Redesigning a minibinder for an electron transfer flavoprotein, round by round

The target was a bacterial protein of the electron transfer flavoprotein beta subunit/FixA family, possibly a single domain of it: MKKIVVLAKQVPDTANVTGDAMKPDGTVNRAALPAIFNPEDLNALEMGLSIGEKLGFEVHVVTMGPPKAVEILKHSLYMGADNVWLISDRRFAAADTLATSYVLAEAVKKLGDVQLVLAGRQAIDGDTAQVGPQVAEKIDFNQVTYVTELKEVDVDHVVLERDGETRSETIRTGFPVLLTVTAEANTPRFPNAARMLQFFRAGLESDFDEESLKIARENGWVVPTWTLDDMGLDPERCGLSGSPTKVHKIKSITLKGTDLQLFNRDKTGIQEMVRNIVKDYVEVER

The starting design was a 64-residue minibinder with three helices: SMSDKEYRTLKRLINEADRAIKQGDEARVKALARQIMENATDKKLGAHIVKDILLHFDKPMKNR

Backbone model:
């Protein structure tokens, strides 16, 4: 089955910082921020779903992160992804873009029959826009970066608009290809109600006891996890060991997992609305 | 597991919320979110659905 792979990242929400996340010196305490689906990766997923629907390709979403990153994979299932994959291993910690792109490239190769790889242009947590292009190089795909519009989809090519260095460019490309997608490219779709109700029980294998695990596997609720060993990766190319830019020690920031974190768009907005509706039923984090 | 009746009720409410979001009807979206909480026997599921609905309400309205 021909596949589309979307590379998605769970990131701290640096776009909606509140006073609770501000340190006394005026910098941001990233550990206090809720973790979200990287916004441009949602645009990449929407484009992948649109192309997959038209061409009959399977849409696979891959994320590399801690176990809590399963949340963005569940969101991907709600939007219509056919398969989702967590890449998680402590040996991936402190990876630069070269070590990260090695792991993601090996994931794409492991899936096989991949015609299209999509990623957001960049992450909002200050990460560089190098991972997508580095994956393309490692899997020997042509690439089109900064895609701002999907103009045409046909069995053997796509026609795209991209934001070039001096002007917009219209590009026709065949498969296989890697695209990096910007926020202006589309509006990510509303989660499908039937899929939400089907996959809300989805989780990692460790989330199920022995009896419930049988049921979860039969219903497709087990999100597979790939470790360094599951993928047969070279440990010397992973994490801090695989990061040529490790000339200094970098403080690791652990993102807090939040089951019911409120979004802080403004002091009177969505955060207050969610809190007011759910507060009588579940505990709500302030 | 969720009964067929509960499934159909929640599915209808979520679909109605999608339409209310597209219409910009905030009062209707809030009312539907409360009905989801009332009808979901698993209250953590209900809260999860409500959070996703209200997050999506904010984003589509700003982009449209």
């Amino acid at each position: 089955m021909k596949k589309i792979v979307v590379l998605a990242k769970q990131v701290p929400d640096t776009a909606n910082v509140t006073g609770d996340a501000m340190k006394p010196d005026g910098t941001v305490n990233r550990a206090a921020l809720p973790a979200i689906f990287n916004p441009e990766d949602l645009n990449a997923l929407e484009m992948g779903l649109s192309i997959g629907e038209k061409l009959g390709f399977e849409v696979h979403v891959v994320t590399m992160g801690p176990p809590k990153a399963v949340e963005i994979l569940k969101h991907s299932l709600y939007m219509g992804a056919d398969n989702v994959w967590l890449i998680s291993d402590r040996r991936f910690a402190a990876a630069d873009t070269l070590a990260t792109s090695y792991v993601l490239a090996e994931a794409v190769k492991k899936l096989g029959d991949v015609q299209l790889v999509l990623a957001g242009r960049q992450a909002i947590d200050g990460d560089t826009a190098q991972v997508g292009p580095q994956v393309a190089e490692k899997i020997d795909f042509n690439q089109v970066t900064y895609v701002t519009e999907l103009k045409e989809v046909d069995v053997d090519h796509v026609v795209l608009e991209r934001d070039g260095e001096t002007r917009s460019e219209t590009i026709r490309t065949g498969f296989p290809v890697l695209l990096t997608v910007t926020a202006e490219a589309n509006t990510p779709r509303f989660p499908n109600a039937a899929r939400m109700l089907q996959f809300f029980r989805a989780g990692l294998e460790s989330d199920f006891d022995e009896e419930s695990l049988k049921i979860a596997r039969e219903n497709g609720w087990v999100v597979p996890t790939w470790t360094l060993d599951d993928m047969g990766l070279d440990p010397e190319r992973c994490g801090l060991s695989g990061s040529p830019t490790k000339v200094h020690k970098i403080k690791s920031i652990t993102l807090k997992g939040t089951d019911l974190q409120l979004f802080n768009r403004d002091k009177t907005g969505i955060q207050e609305m969610v809190r007011n509706i759910v507060k009588d039923y579940v505990e709500v984090e302030r | 597991s969720m009964s067929d009746k509960e499934y159909r009720t929640l599915k209808r409410l979520i679909n109605e919320a999608d339409r209310a979001i597209k219409q910009g009807d905030e009062a209707r979206v809030k009312a539907l979110a409360r009905q989801i909480m009332e009808n979901a026997t698993d209250k953590k599921l209900g809260a999860h659905i409500v959070k996703d609905i209200l997050l999506h309400f904010d984003k589509p309205m700003k982009n449209r």

The site centered on two largely hydrophobic patches of the target. One comprised F190, P191, A193, M196, L197 and F200, and met the binder's N-terminal loop and first and third helices. The other comprised I270, M273, V274, I277, V278 and Y281, and met the second and third helices.

All structures and binding effects described here were predicted by computer rather than measured in a laboratory. Each round mutated the template, meaning the best design up to that point.

1. Predicted engagement of the target by the K59E variant intensified. The lysine, on the binder's third helix, had only grazed target L42, and the glutamate made no lasting contact. Reversing the charge may have suited the surroundings, which included target R265, but the contacts did not explain the gain. K59E entered the template.

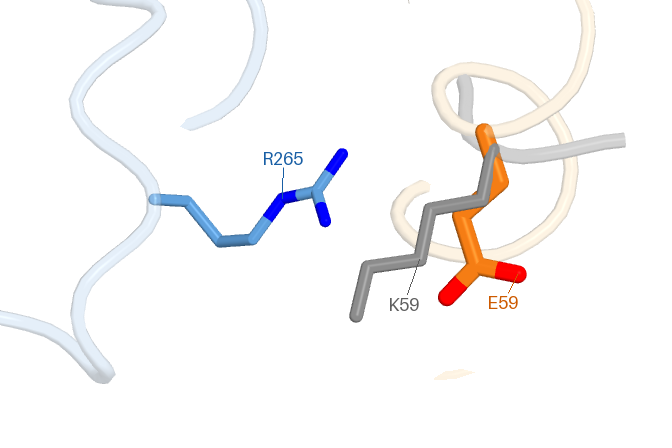
K59E near target R265, with the old binder overlaid on the new pose, the old side chain in gray, the new one in orange and the target residue in blue. Here and below, any dashes link polar atoms that lie close in one sampled model; some don't hold up in repeat predictions, and the text doesn't count them.

2. The variant combining M2L, L45Q and K62P, assessed against the target, showed a large loss in predicted affinity. In the template, M2 in the N-terminal loop had rested on target L197. On the third helix, L45 had lain against target M196 and F200, while K62 had no regular partner. The variant could not be placed reliably on the target. A polar glutamine in a greasy contact was a plausible cause, as was proline in a helix, but their effects could not be separated. The template stood.

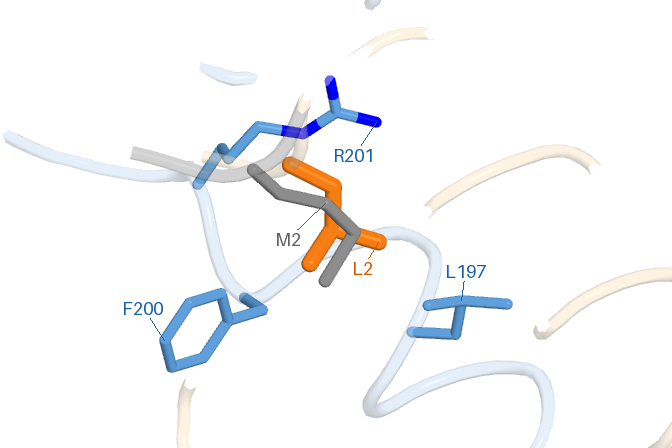
M2L overlaid on the earlier pose, with target L197, F200 and R201.

3. The L45S variant was expected to bind far more weakly than the template. Leucine had covered target M196 and F200, and with serine no credible binding arrangement emerged. Serine is short and polar, so it probably could neither reach those side chains nor shield them from water. This single mutation showed that position 45 was sensitive by itself, and the leucine stayed.

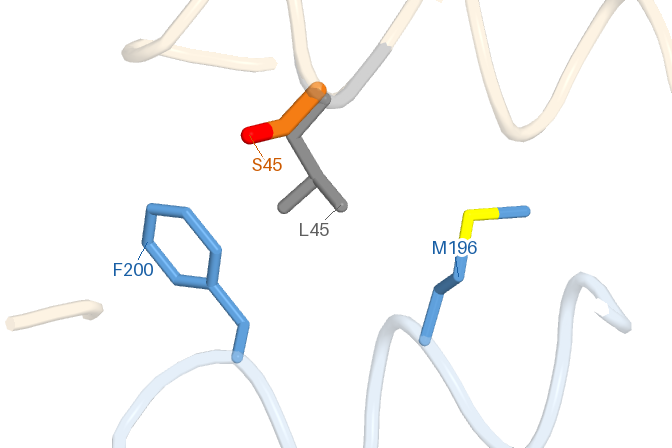
L45S overlaid on the earlier pose, beside target M196 and F200.

4. Toward this target, the I49W variant was a far worse predicted binder than the template. Isoleucine, on the third helix, had nestled against target A193 and M196, whereas the tryptophan variant found no dependable fit. Both side chains are hydrophobic, which suggested a problem of shape: the broad, rigid indole ring may have been too much for the space. The mutation was discarded.

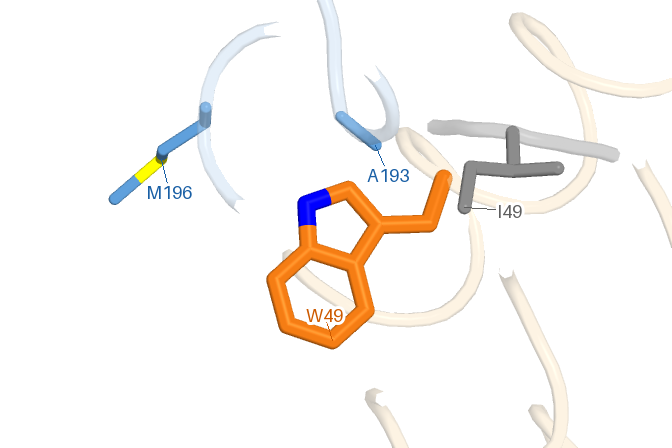
I49W with target A193 and M196.

5. For E59W, the model indicated severely impaired binding. The glutamate had no stable contact with the target, yet replacing it left the whole complex uncertain, so no lost contact accounted for the result. Since glutamate had also outperformed lysine, a negative charge may have been useful at this end of the third helix. E59 was retained.

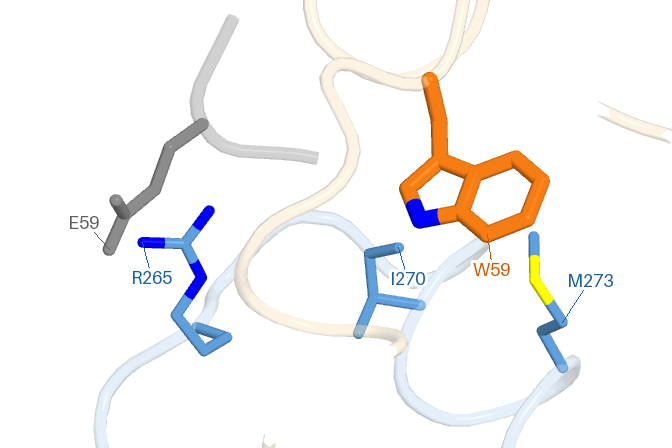
E59W overlaid on the earlier pose, near target R265, I270 and M273.

6. With M2L, E38G and K51E together, modelled engagement of the target waned sharply. Binder M2 had touched target L197, E38 on the second helix had brushed target Y281, and K51 on the third had reached both patches, at target F190 and V274. No trustworthy complex remained for comparison. Glycine may have loosened the helix, or glutamate may have been a poor substitute for lysine's longer hydrocarbon stem. No single mutation could be blamed, and none was kept.

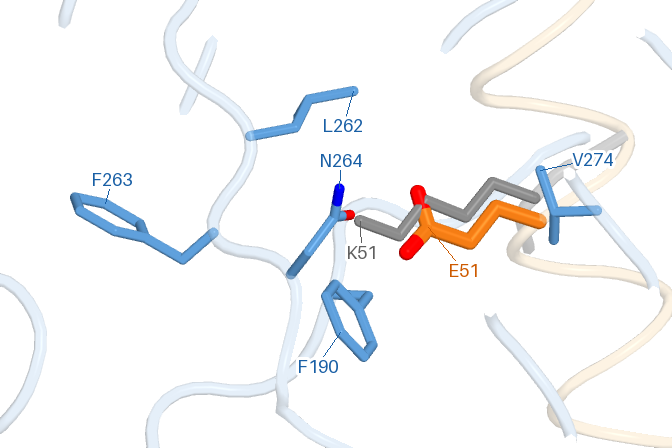
K51E among target F190, L262, F263, N264 and V274.

7. The variant carrying L10N, K11Q and D42Q registered a steep drop in computed affinity. On the first helix, L10 had leaned on target L197 and K11 had skimmed it, while D42, in the loop before the third helix, had met target F200. The variant's position on the target was unresolved. Losing the leucine-to-leucine contact was one reasonable explanation, although the other two mutations could have contributed. The template was unchanged.

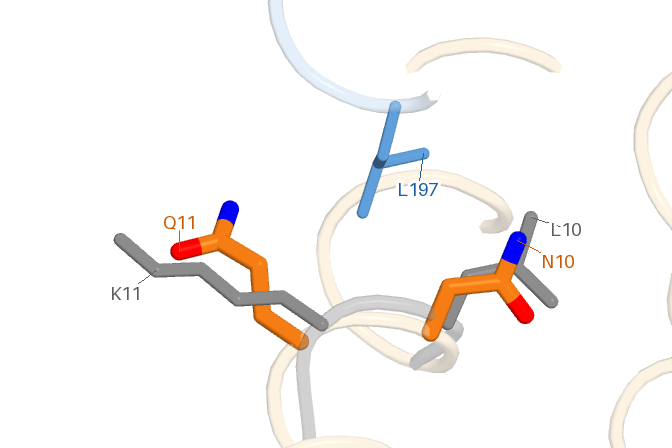
L10N and K11Q overlaid on the earlier pose, with target L197.

8. On its own, D42N was predicted to give weaker binding than the template. Asparagine still lay against target F200, as aspartate had, but binder I49 lost its contact with target M196. The two side chains are nearly the same size, so the missing negative charge or altered hydrogen bonding may have shifted the loop and the helix after it. D42 remained.

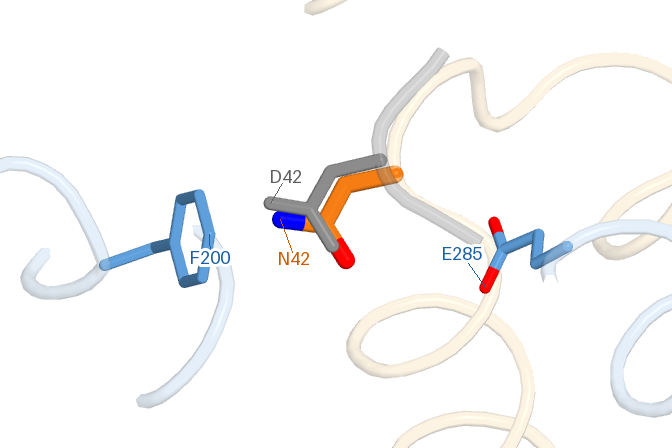
D42N with target F200 and E285.

9. The I49M variant was modelled as a better binder of the target than the template. Methionine preserved isoleucine's contacts with target A193 and M196, and binder I14 gained one with target A194. Unbranched and flexible, methionine could presumably adapt to a space that tryptophan could not, while fitting more comfortably than isoleucine. I49M was carried forward alongside K59E.

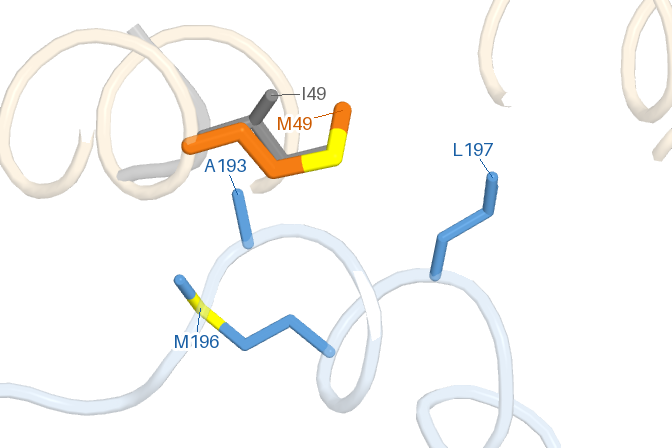
I49M with target A193, M196 and L197.

10. The prediction for L10P was greatly impaired binding. Leucine had sat against target L197, and the proline variant had no convincing placement. Proline lacks both leucine's reach and the backbone hydrogen bond donor that a helix relies on, so the damage could have come from lost packing, a distorted first helix or both. The mutation was dropped.

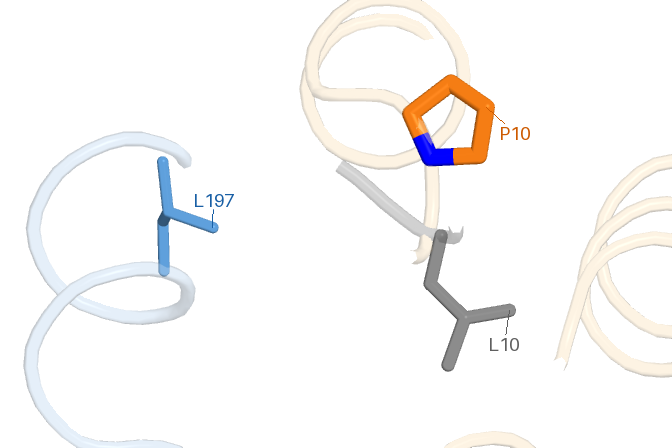
L10P beside target L197.

11. Computed engagement by the variant with L10F, E38M and L54I fell steeply. Binder L10 had contacted target L197, E38 had been at the fringe of target Y281, and L54 on the third helix had fitted against target M273, V274 and I277. The new contacts could not be established. All three replacements were hydrophobic, so greasiness alone was evidently not enough. An aromatic ring at 10 or branching near the backbone at 54 may have fitted poorly, but neither was tested alone. The template stayed as it was.

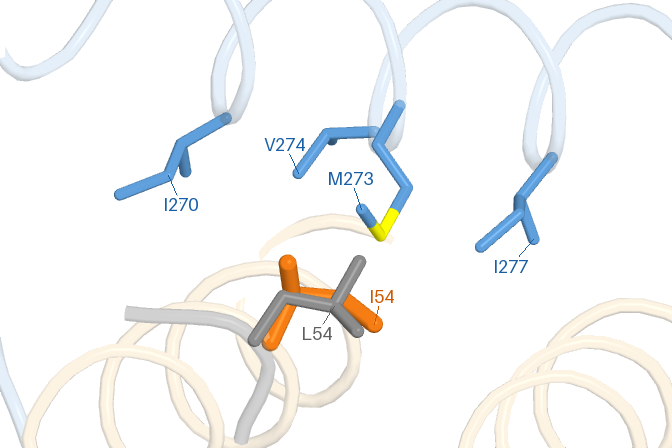
L54I with target I270, M273, V274 and I277.

12. Variant H48D, evaluated against the target, showed a gain in predicted affinity. Histidine in the template and aspartate in the variant both contacted target M196 from the third helix, while binder A33 lost its packing against target I277. These contacts offered no clear reason for the gain, although a smaller or negatively charged side chain may have suited the position. H48D joined the template.

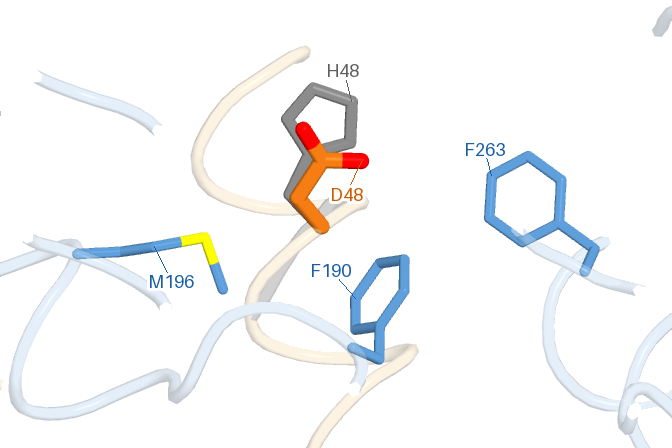
H48D with target F190, M196 and F263.

13. D42N, now tried alongside I49M and H48D, was expected to bind less well than the template. The loop residue touched target F200 before and after the change, and this time no contact was lost elsewhere. The repeated result suggested a preference for aspartate, perhaps for its charge, that packing did not explain. D42 was kept again.

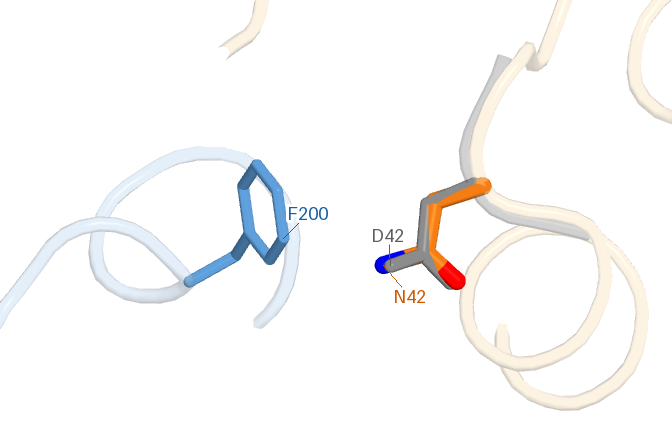
D42N beside target F200.

14. The variant combining A33G, D52I and P60F was a better predicted binder than the template. Position 33, on the second helix, only grazed target I277 either way, and position 60, on the third, had no persistent contact. Binder D52, also on the third helix, had touched target F190, N192 and A193 and hydrogen-bonded to the A193 backbone. Isoleucine gave up that bond and lay against target P191, N192, A193 and M196. Elsewhere, binder M2 gained contact with target F200, binder M49 reached target L197, and binder K44 formed a salt bridge with target D259. In exchange, M2 lost a backbone hydrogen bond to target R201, and binder D42 and K51 left target F200 and F190, respectively. Isoleucine plausibly suited this nonpolar patch, but the credit belonged to the three mutations together, and all were kept.

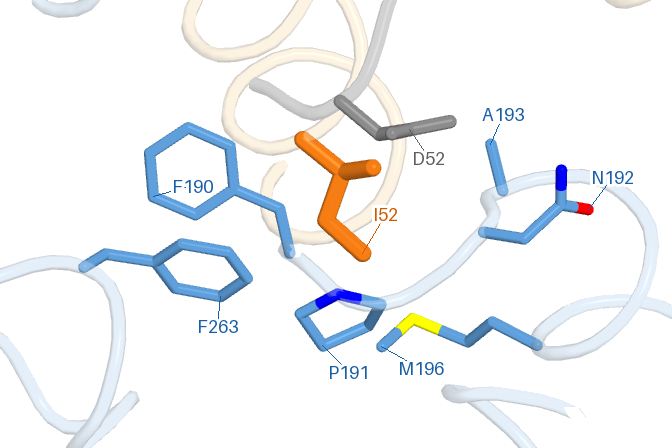
D52I with target F190, P191, N192, A193, M196 and F263.

That variant was the best design overall. It carried A33G, H48D, I49M, D52I, K59E and P60F, and was predicted to bind far better than the starting design, with a confidently modelled interface.

Its sequence was: SMSDKEYRTLKRLINEADRAIKQGDEARVKALGRQIMENATDKKLGADMVKIILLHFDEFMKNR

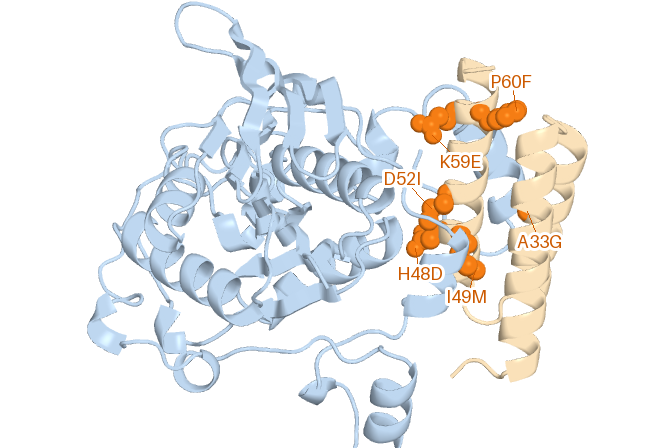
The whole final complex, with the target in pale blue, the binder in pale orange and the side chains that differ from the start as orange spheres.

The predictions favored a binder that covered both hydrophobic patches with well-fitted side chains. On the target stretch from F190 to F200, that work fell mainly to binder M2, Y7, L10, I14, L45, M49, I52 and I53, while H56 hydrogen-bonded to the backbone of target P191. Single mutations supported leucine at 45, flexible methionine at 49 and, at least over proline, leucine at 10. The target stretch from I270 to Y281 was covered by binder M37, A47, V50, L54 and L55, together with the long side chains of K30, R34, K43 and K51, though none of these was tested alone.

Around that core, the predictions favored acidic residues at binder positions 42, 48 and 59, and the final model paired binder K44 with target D259. They disfavored a small polar residue at 45, tryptophan at 49 or 59, proline at 10 and even the modest change to asparagine at 42.